# Minibinder variants against a Vibrionales acetyltransferase

Target acetyltransferase: MTIVTRRALLVPYNDSLQSEFLMLNCCAINRAQMNGAHTVSSAKKLFEKVLNDRNIYAMAVLDSHTRDFIGHVFISDLDSQPELGYIFDKDYWGRGIASEVLQAFFPKAVRDLNLDRVLATANVGHEPSVRILQKLGFKLNAHKKDTFGPYDEYLFTSDVVEAQPLLVGNLA

Starting binder: SVGDVLKSPADQKYLFDVLIAADDGKLSADQARAIYRRYTSSTDLGLTPEEYAALERAFEEELADIFA

All structures and binding effects described here are inferred by computation, and none is measured.

## Mutant 1: D23->H

With D23->H in the binder's first helix, the modelled interface is about as good as before. Aspartate lies against target S41 and K44 and forms a salt bridge with the lysine. Histidine gives up the bridge but touches target V40 and hydrogen-bonds to S41, as binder D65 now does too. These changes may offset one another, and the starting design remains the running best.

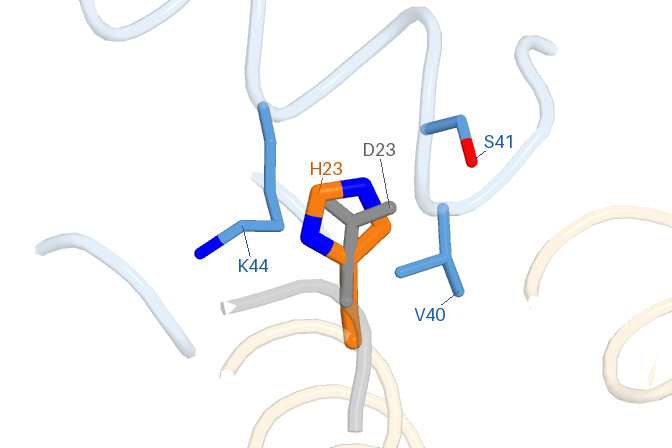
D23->H beside target V40, S41 and K44, with the old side chain gray, the new one orange and target residues blue. Dashes in these pictures mark polar contacts in a single prediction; the text counts only contacts that most of the models share.

## Mutant 2: S1->D

S1->D makes the design less likely to bind, by the model. The binder's terminal serine rests on target C26 and hydrogen-bonds to its backbone. The mutant cannot be placed reliably on the target, so the structural cause is uncertain. Serine stays.

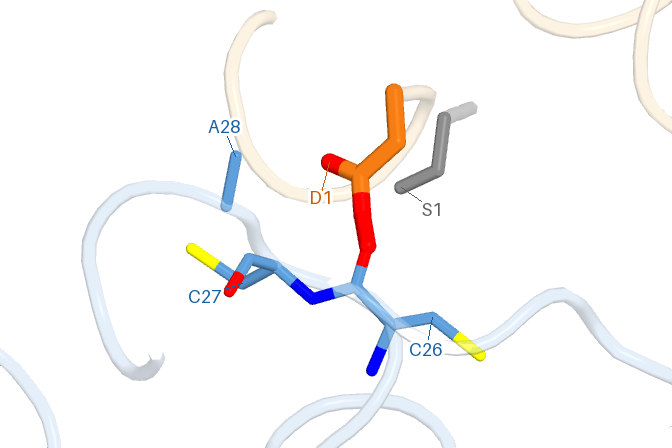
S1->D near target C26, C27 and A28.

## Mutant 3: D24->N

The replacement D24->N is predicted to destabilize the complex. Binder D24 pairs with the positive charge of target K44, whereas asparagine is similar in size but neutral. Lost attraction is a plausible cause, although the mutant's pose is too uncertain to confirm it. Aspartate is retained.

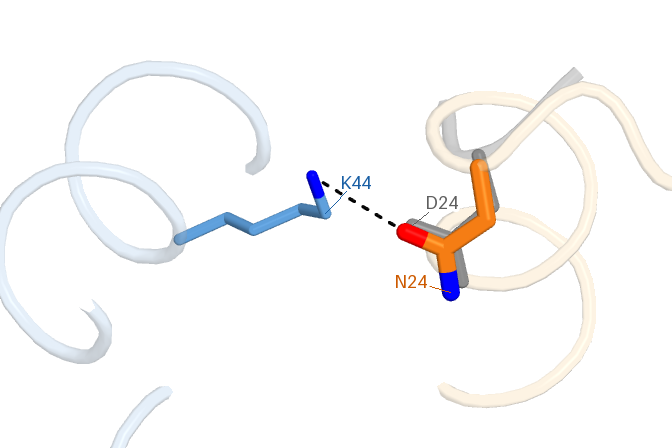
D24->N with target K44.

## Mutant 4: F16->I

The modelled interface improves with F16->I. In the binder's first helix, phenylalanine spans target L22, M23, C26 and V40, while isoleucine touches only L22. Binder Q12 leaves target M23, but binder K13 settles against target S19 and M23, and binder D4 reaches target A28. The smaller side chain may let its neighbours fit more closely. This mutant becomes the running best.

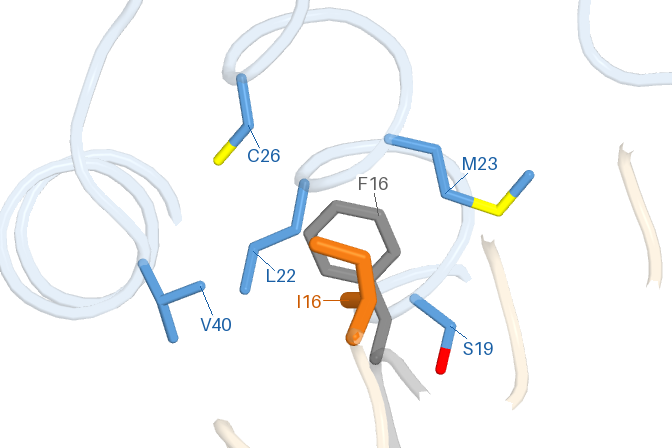
F16->I among target S19, L22, M23, C26 and V40.

## Mutant 5: K13->Y

On making K13->Y, the modelled interface deteriorates. Tyrosine keeps this first-helix lysine's contacts with target S19 and M23 and adds target E20, while binder Q12 returns to M23. The added contacts do not explain the decline, though a positive charge may suit the vicinity of acidic E20 better than a neutral ring. Lysine stays.

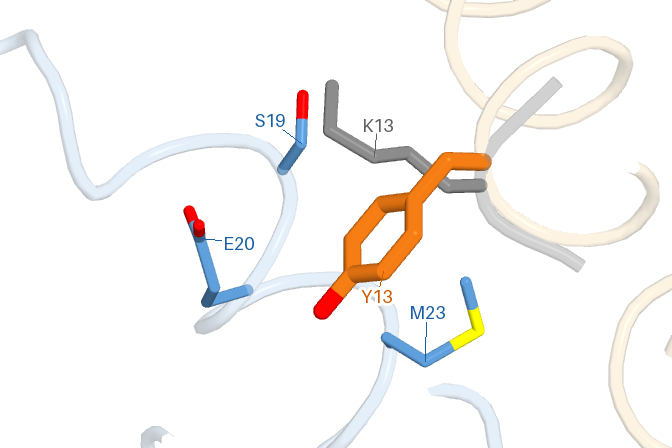
K13->Y beside target S19, E20 and M23.

## Mutant 6: L19->Y

By the model, the L19->Y mutant is less likely to bind. Either side chain reaches from the first helix to target V40, but with tyrosine, binder D4 loses contact with target C27 and binder D65 loses its hydrogen bond to target T39. The larger ring may shift the binder's seating. Leucine is kept.

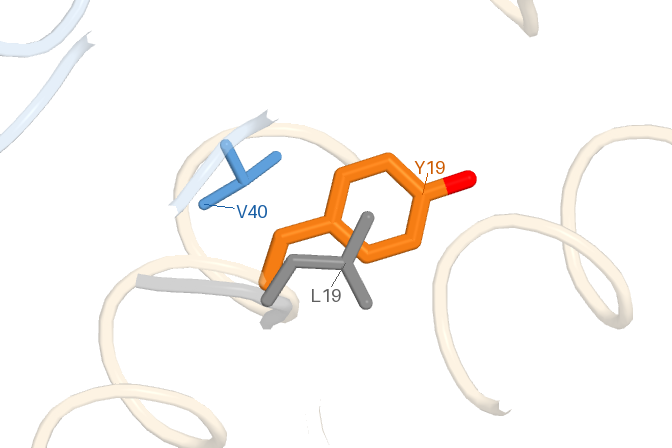
L19->Y with target V40.

## Mutant 7: P9->K

P9->K is predicted to stabilize the complex greatly. Proline, in the binder's first helix, only grazes target M23. Lysine lies against that methionine and forms salt bridges with D89 and D91 of the target. Its long hydrocarbon stem and charged tip appear to suit this mixed surface, outweighing any repulsion from nearby target K90. The replacement joins F16->I in the running best.

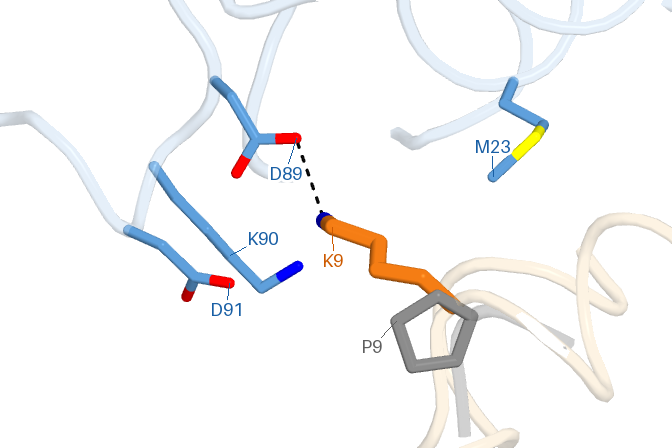
P9->K with target M23, D89, K90 and D91.

## Mutant 8: D4->I

D4->I leaves predicted binding essentially unchanged. In the binder's opening loop, aspartate contacts target C27 and A28 and hydrogen-bonds to the backbone of A28 and I29. Isoleucine merely brushes target C26, and binder S1 loses its hydrogen bond there.

New contacts seem to compensate: binder V2 makes a backbone hydrogen bond with target A28, binder V5 meets target C27, and binder D23 hydrogen-bonds to target S41. The running best keeps D4.

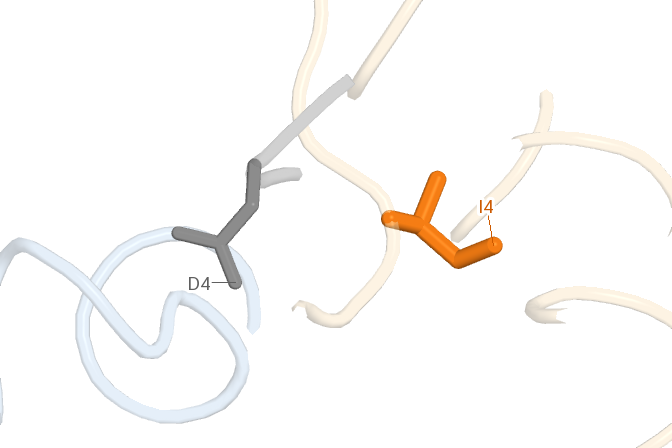
D4->I, with the old binder laid onto the new pose and no target residue close enough to draw.

## Mutant 9: E61->A

With E61->A, the design is about as likely to bind as before, by the model. Neither residue at this position in the binder's third helix holds a steady contact with the target, which fits the neutral result. The replacement is not carried forward.

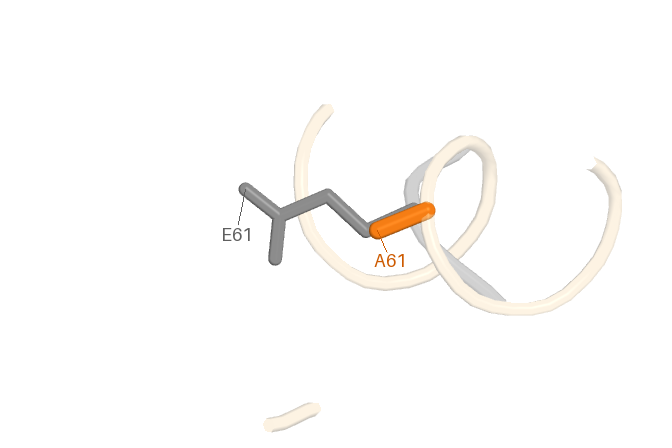
E61->A, with no target residue near enough to show.

## Mutant 10: G3->V

G3->V improves the modelled interface. Glycine in the binder's opening loop has no lasting target contact, whereas valine nestles against target M23, C26 and C27. Covering these nonpolar, sulfur-containing side chains probably supplies the gain.

Binder S1 now touches C26 without its hydrogen bond, and binder D23 gains a hydrogen bond to target S41. Binder D4 loses its packing against target A28 and its bond to I29. The running best adopts V3.

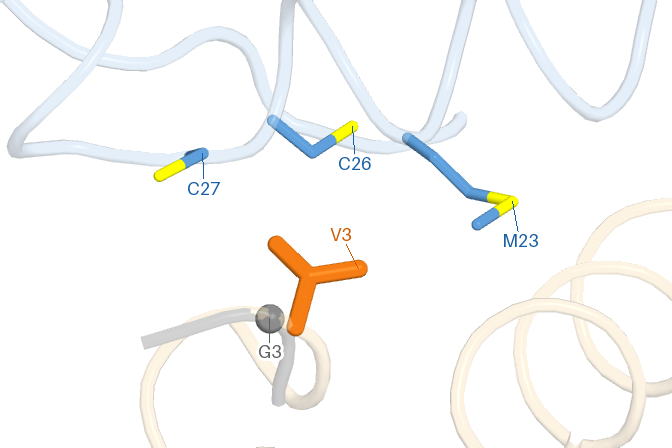
G3->V beside target M23, C26 and C27.

## Mutant 11: I16->F

The reversal I16->F is predicted to destabilize the complex severely. Isoleucine at this stage touches target L22 and M23, and phenylalanine extends to C26 and V40 as well. However, binder K9 comes away from target M23, binder I20 shifts from target Q18 to S19, and binder K13 trades packing for a hydrogen bond at S19. The ring seems to make its contacts at its neighbours' expense, so I16 stays.

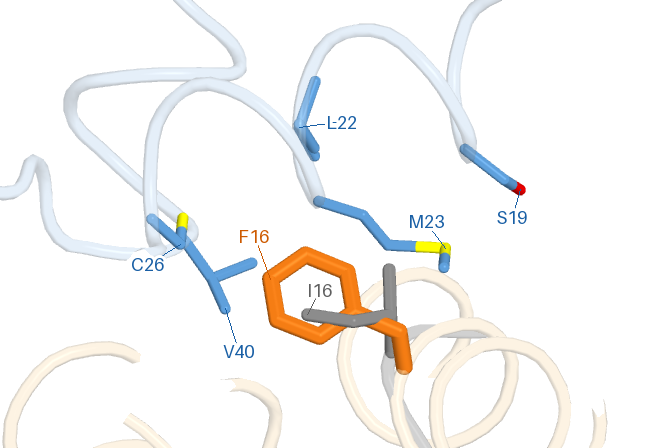
I16->F among target S19, L22, M23, C26 and V40.

## Mutant 12: D24->W

The modelled interface deteriorates sharply with D24->W. The salt bridge to target K44 disappears, and the bulky indole hardly meets the lysine. Together with the asparagine result, this suggests that the position needs its negative charge. D24 is retained.

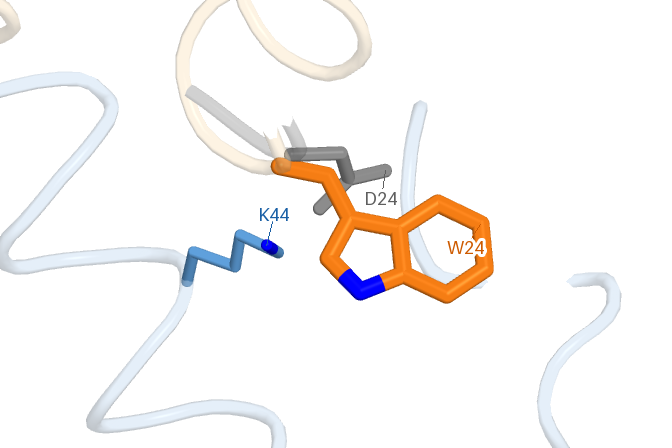
D24->W with target K44.

## Mutant 13: K9->P

Under K9->P, the design is less likely to bind, by the model. Proline forfeits the salt bridges to target D89 and D91 and most of the contact with M23. Binder D4 regains its packing against target A28, apparently too little to compensate. Lysine remains.

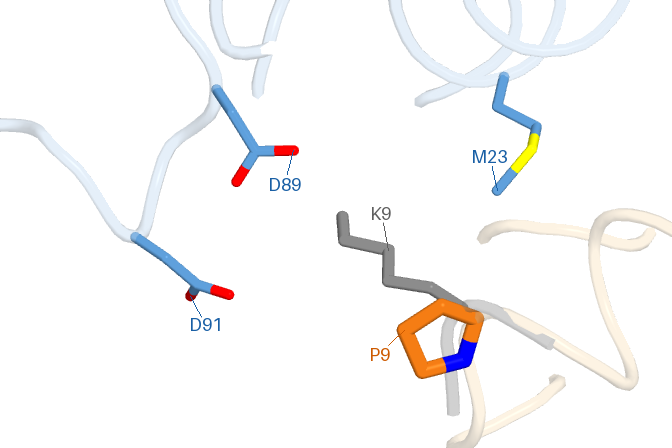
K9->P near target M23, D89 and D91.

## Mutant 14: S1->L

Predicted stability of the complex falls with S1->L. Serine sits against target C26, which leucine scarcely reaches despite its size. Since aspartate also fares worse, a small residue may fit this end of the binder best. S1 stays.

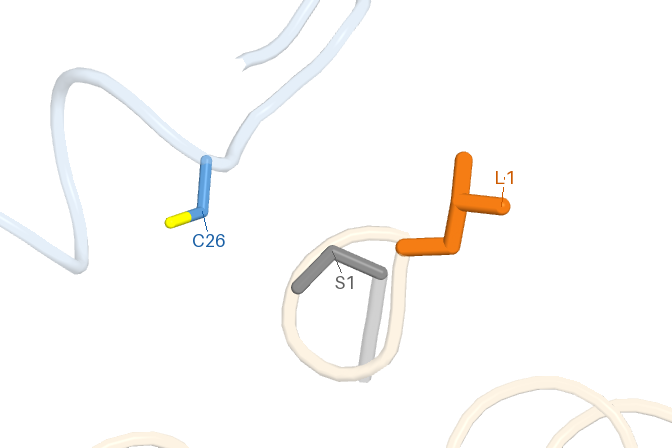
S1->L with target C26.

## Mutant 15: D23->N

The modelled interface holds roughly steady with D23->N. Asparagine loses the salt bridge to target K44 and the hydrogen bond to S41, only skimming these residues and V40. Binder I16 also leaves target L22, and binder I20 leaves K44. The contacts do not explain why these losses cost so little. The running best is unchanged.

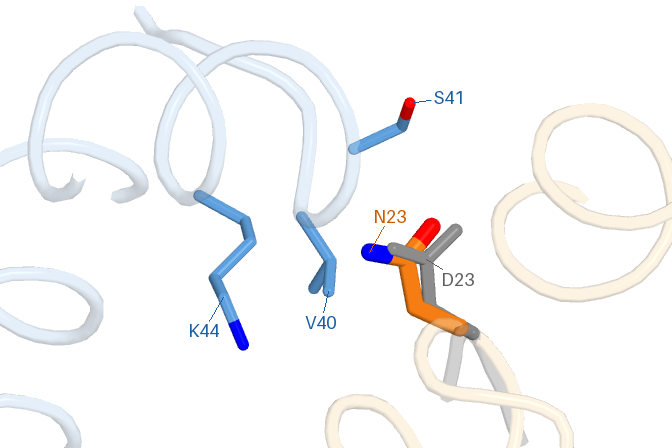
D23->N beside target V40, S41 and K44.

## Mutant 16: I20->W

I20->W is predicted to destabilize the complex. Both side chains reach from the first helix to target Q18, L22 and K44. With tryptophan, binder K13 and I16 lose target M23, although binder Q12 picks it up and K13 hydrogen-bonds to target S19. The added bulk probably disturbs the helix's fit, and isoleucine is kept.

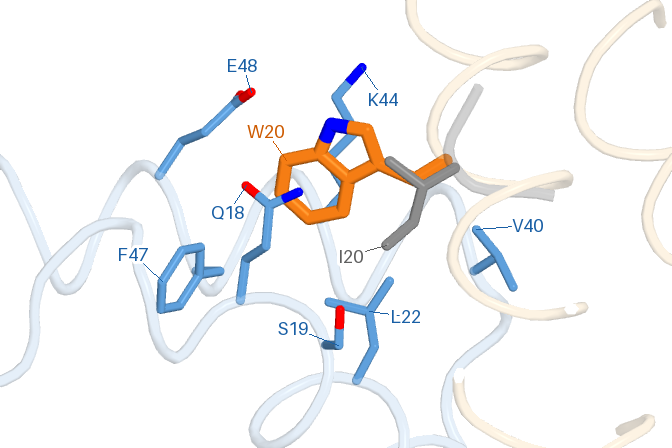
I20->W among target Q18, S19, L22, V40, K44, F47 and E48.

## Mutant 17: L19->V

With L19->V, the modelled interface deteriorates. Valine still touches target V40, but binder I16 loses target L22. As both shorter valine and larger tyrosine fall short, leucine's size and shape may seat the helix best. It stays in place.

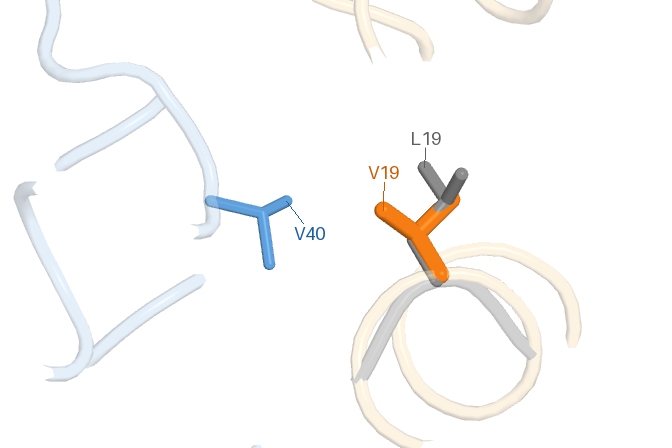
L19->V with target V40.

## Mutant 18: D23->H

Applied to the current running best, D23->H again makes little difference to predicted binding. Histidine stays against target S41 and K44 but lacks aspartate's hydrogen bond and salt bridge, and binder I20 loses K44. A new hydrogen bond from binder D65 to S41 may partly compensate. D23 is retained.

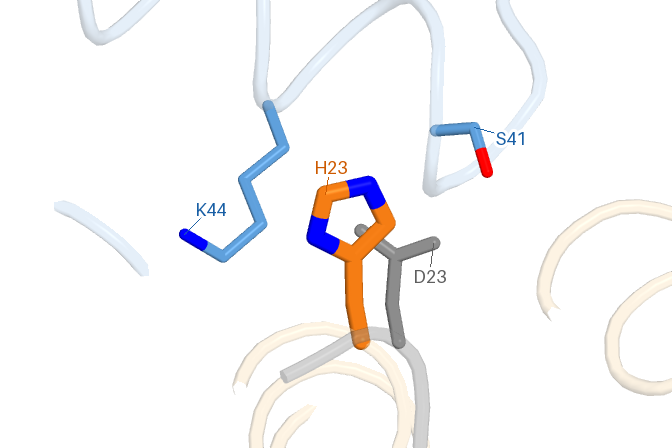
D23->H beside target S41 and K44.

## What the predictions favor

The best design overall carries G3->V + P9->K + F16->I and is far more likely to bind than the start, by the model. Its interface is predicted with confidence.

Final binder: SVVDVLKSKADQKYLIDVLIAADDGKLSADQARAIYRRYTSSTDLGLTPEEYAALERAFEEELADIFA

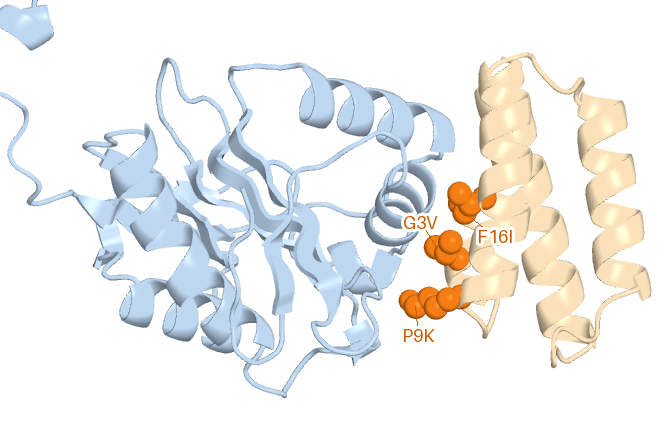
The final complex, with the target pale blue, the binder pale orange and side chains that differ from the start as orange spheres.

The predictions favor moderately sized aliphatic side chains over the target's nonpolar surface. Binder V3 covers target M23, C26 and C27, binder I16 and I20 share target L22, and binder L19 meets target V40.

Around this patch, they favor complementary charges: lysine at binder position 9 for target D89 and D91, and aspartate at position 24 for target K44. Binder S1 and K13 are also preferred to the alternatives tried. Binder D17, E62 and D65 hydrogen-bond to target S19, the V40 backbone and T39, respectively, though no mutant tests them. Binder positions 4, 23 and 61 tolerate the replacements examined.

The changes to avoid in the binder are aromatic rings at positions 13, 16, 19 and 20, shortening L19 to valine, enlarging S1, and removing the charge at 9 or 24. In these models, a side chain that touches more of the target can still cost more than it gains if it unsettles its neighbours.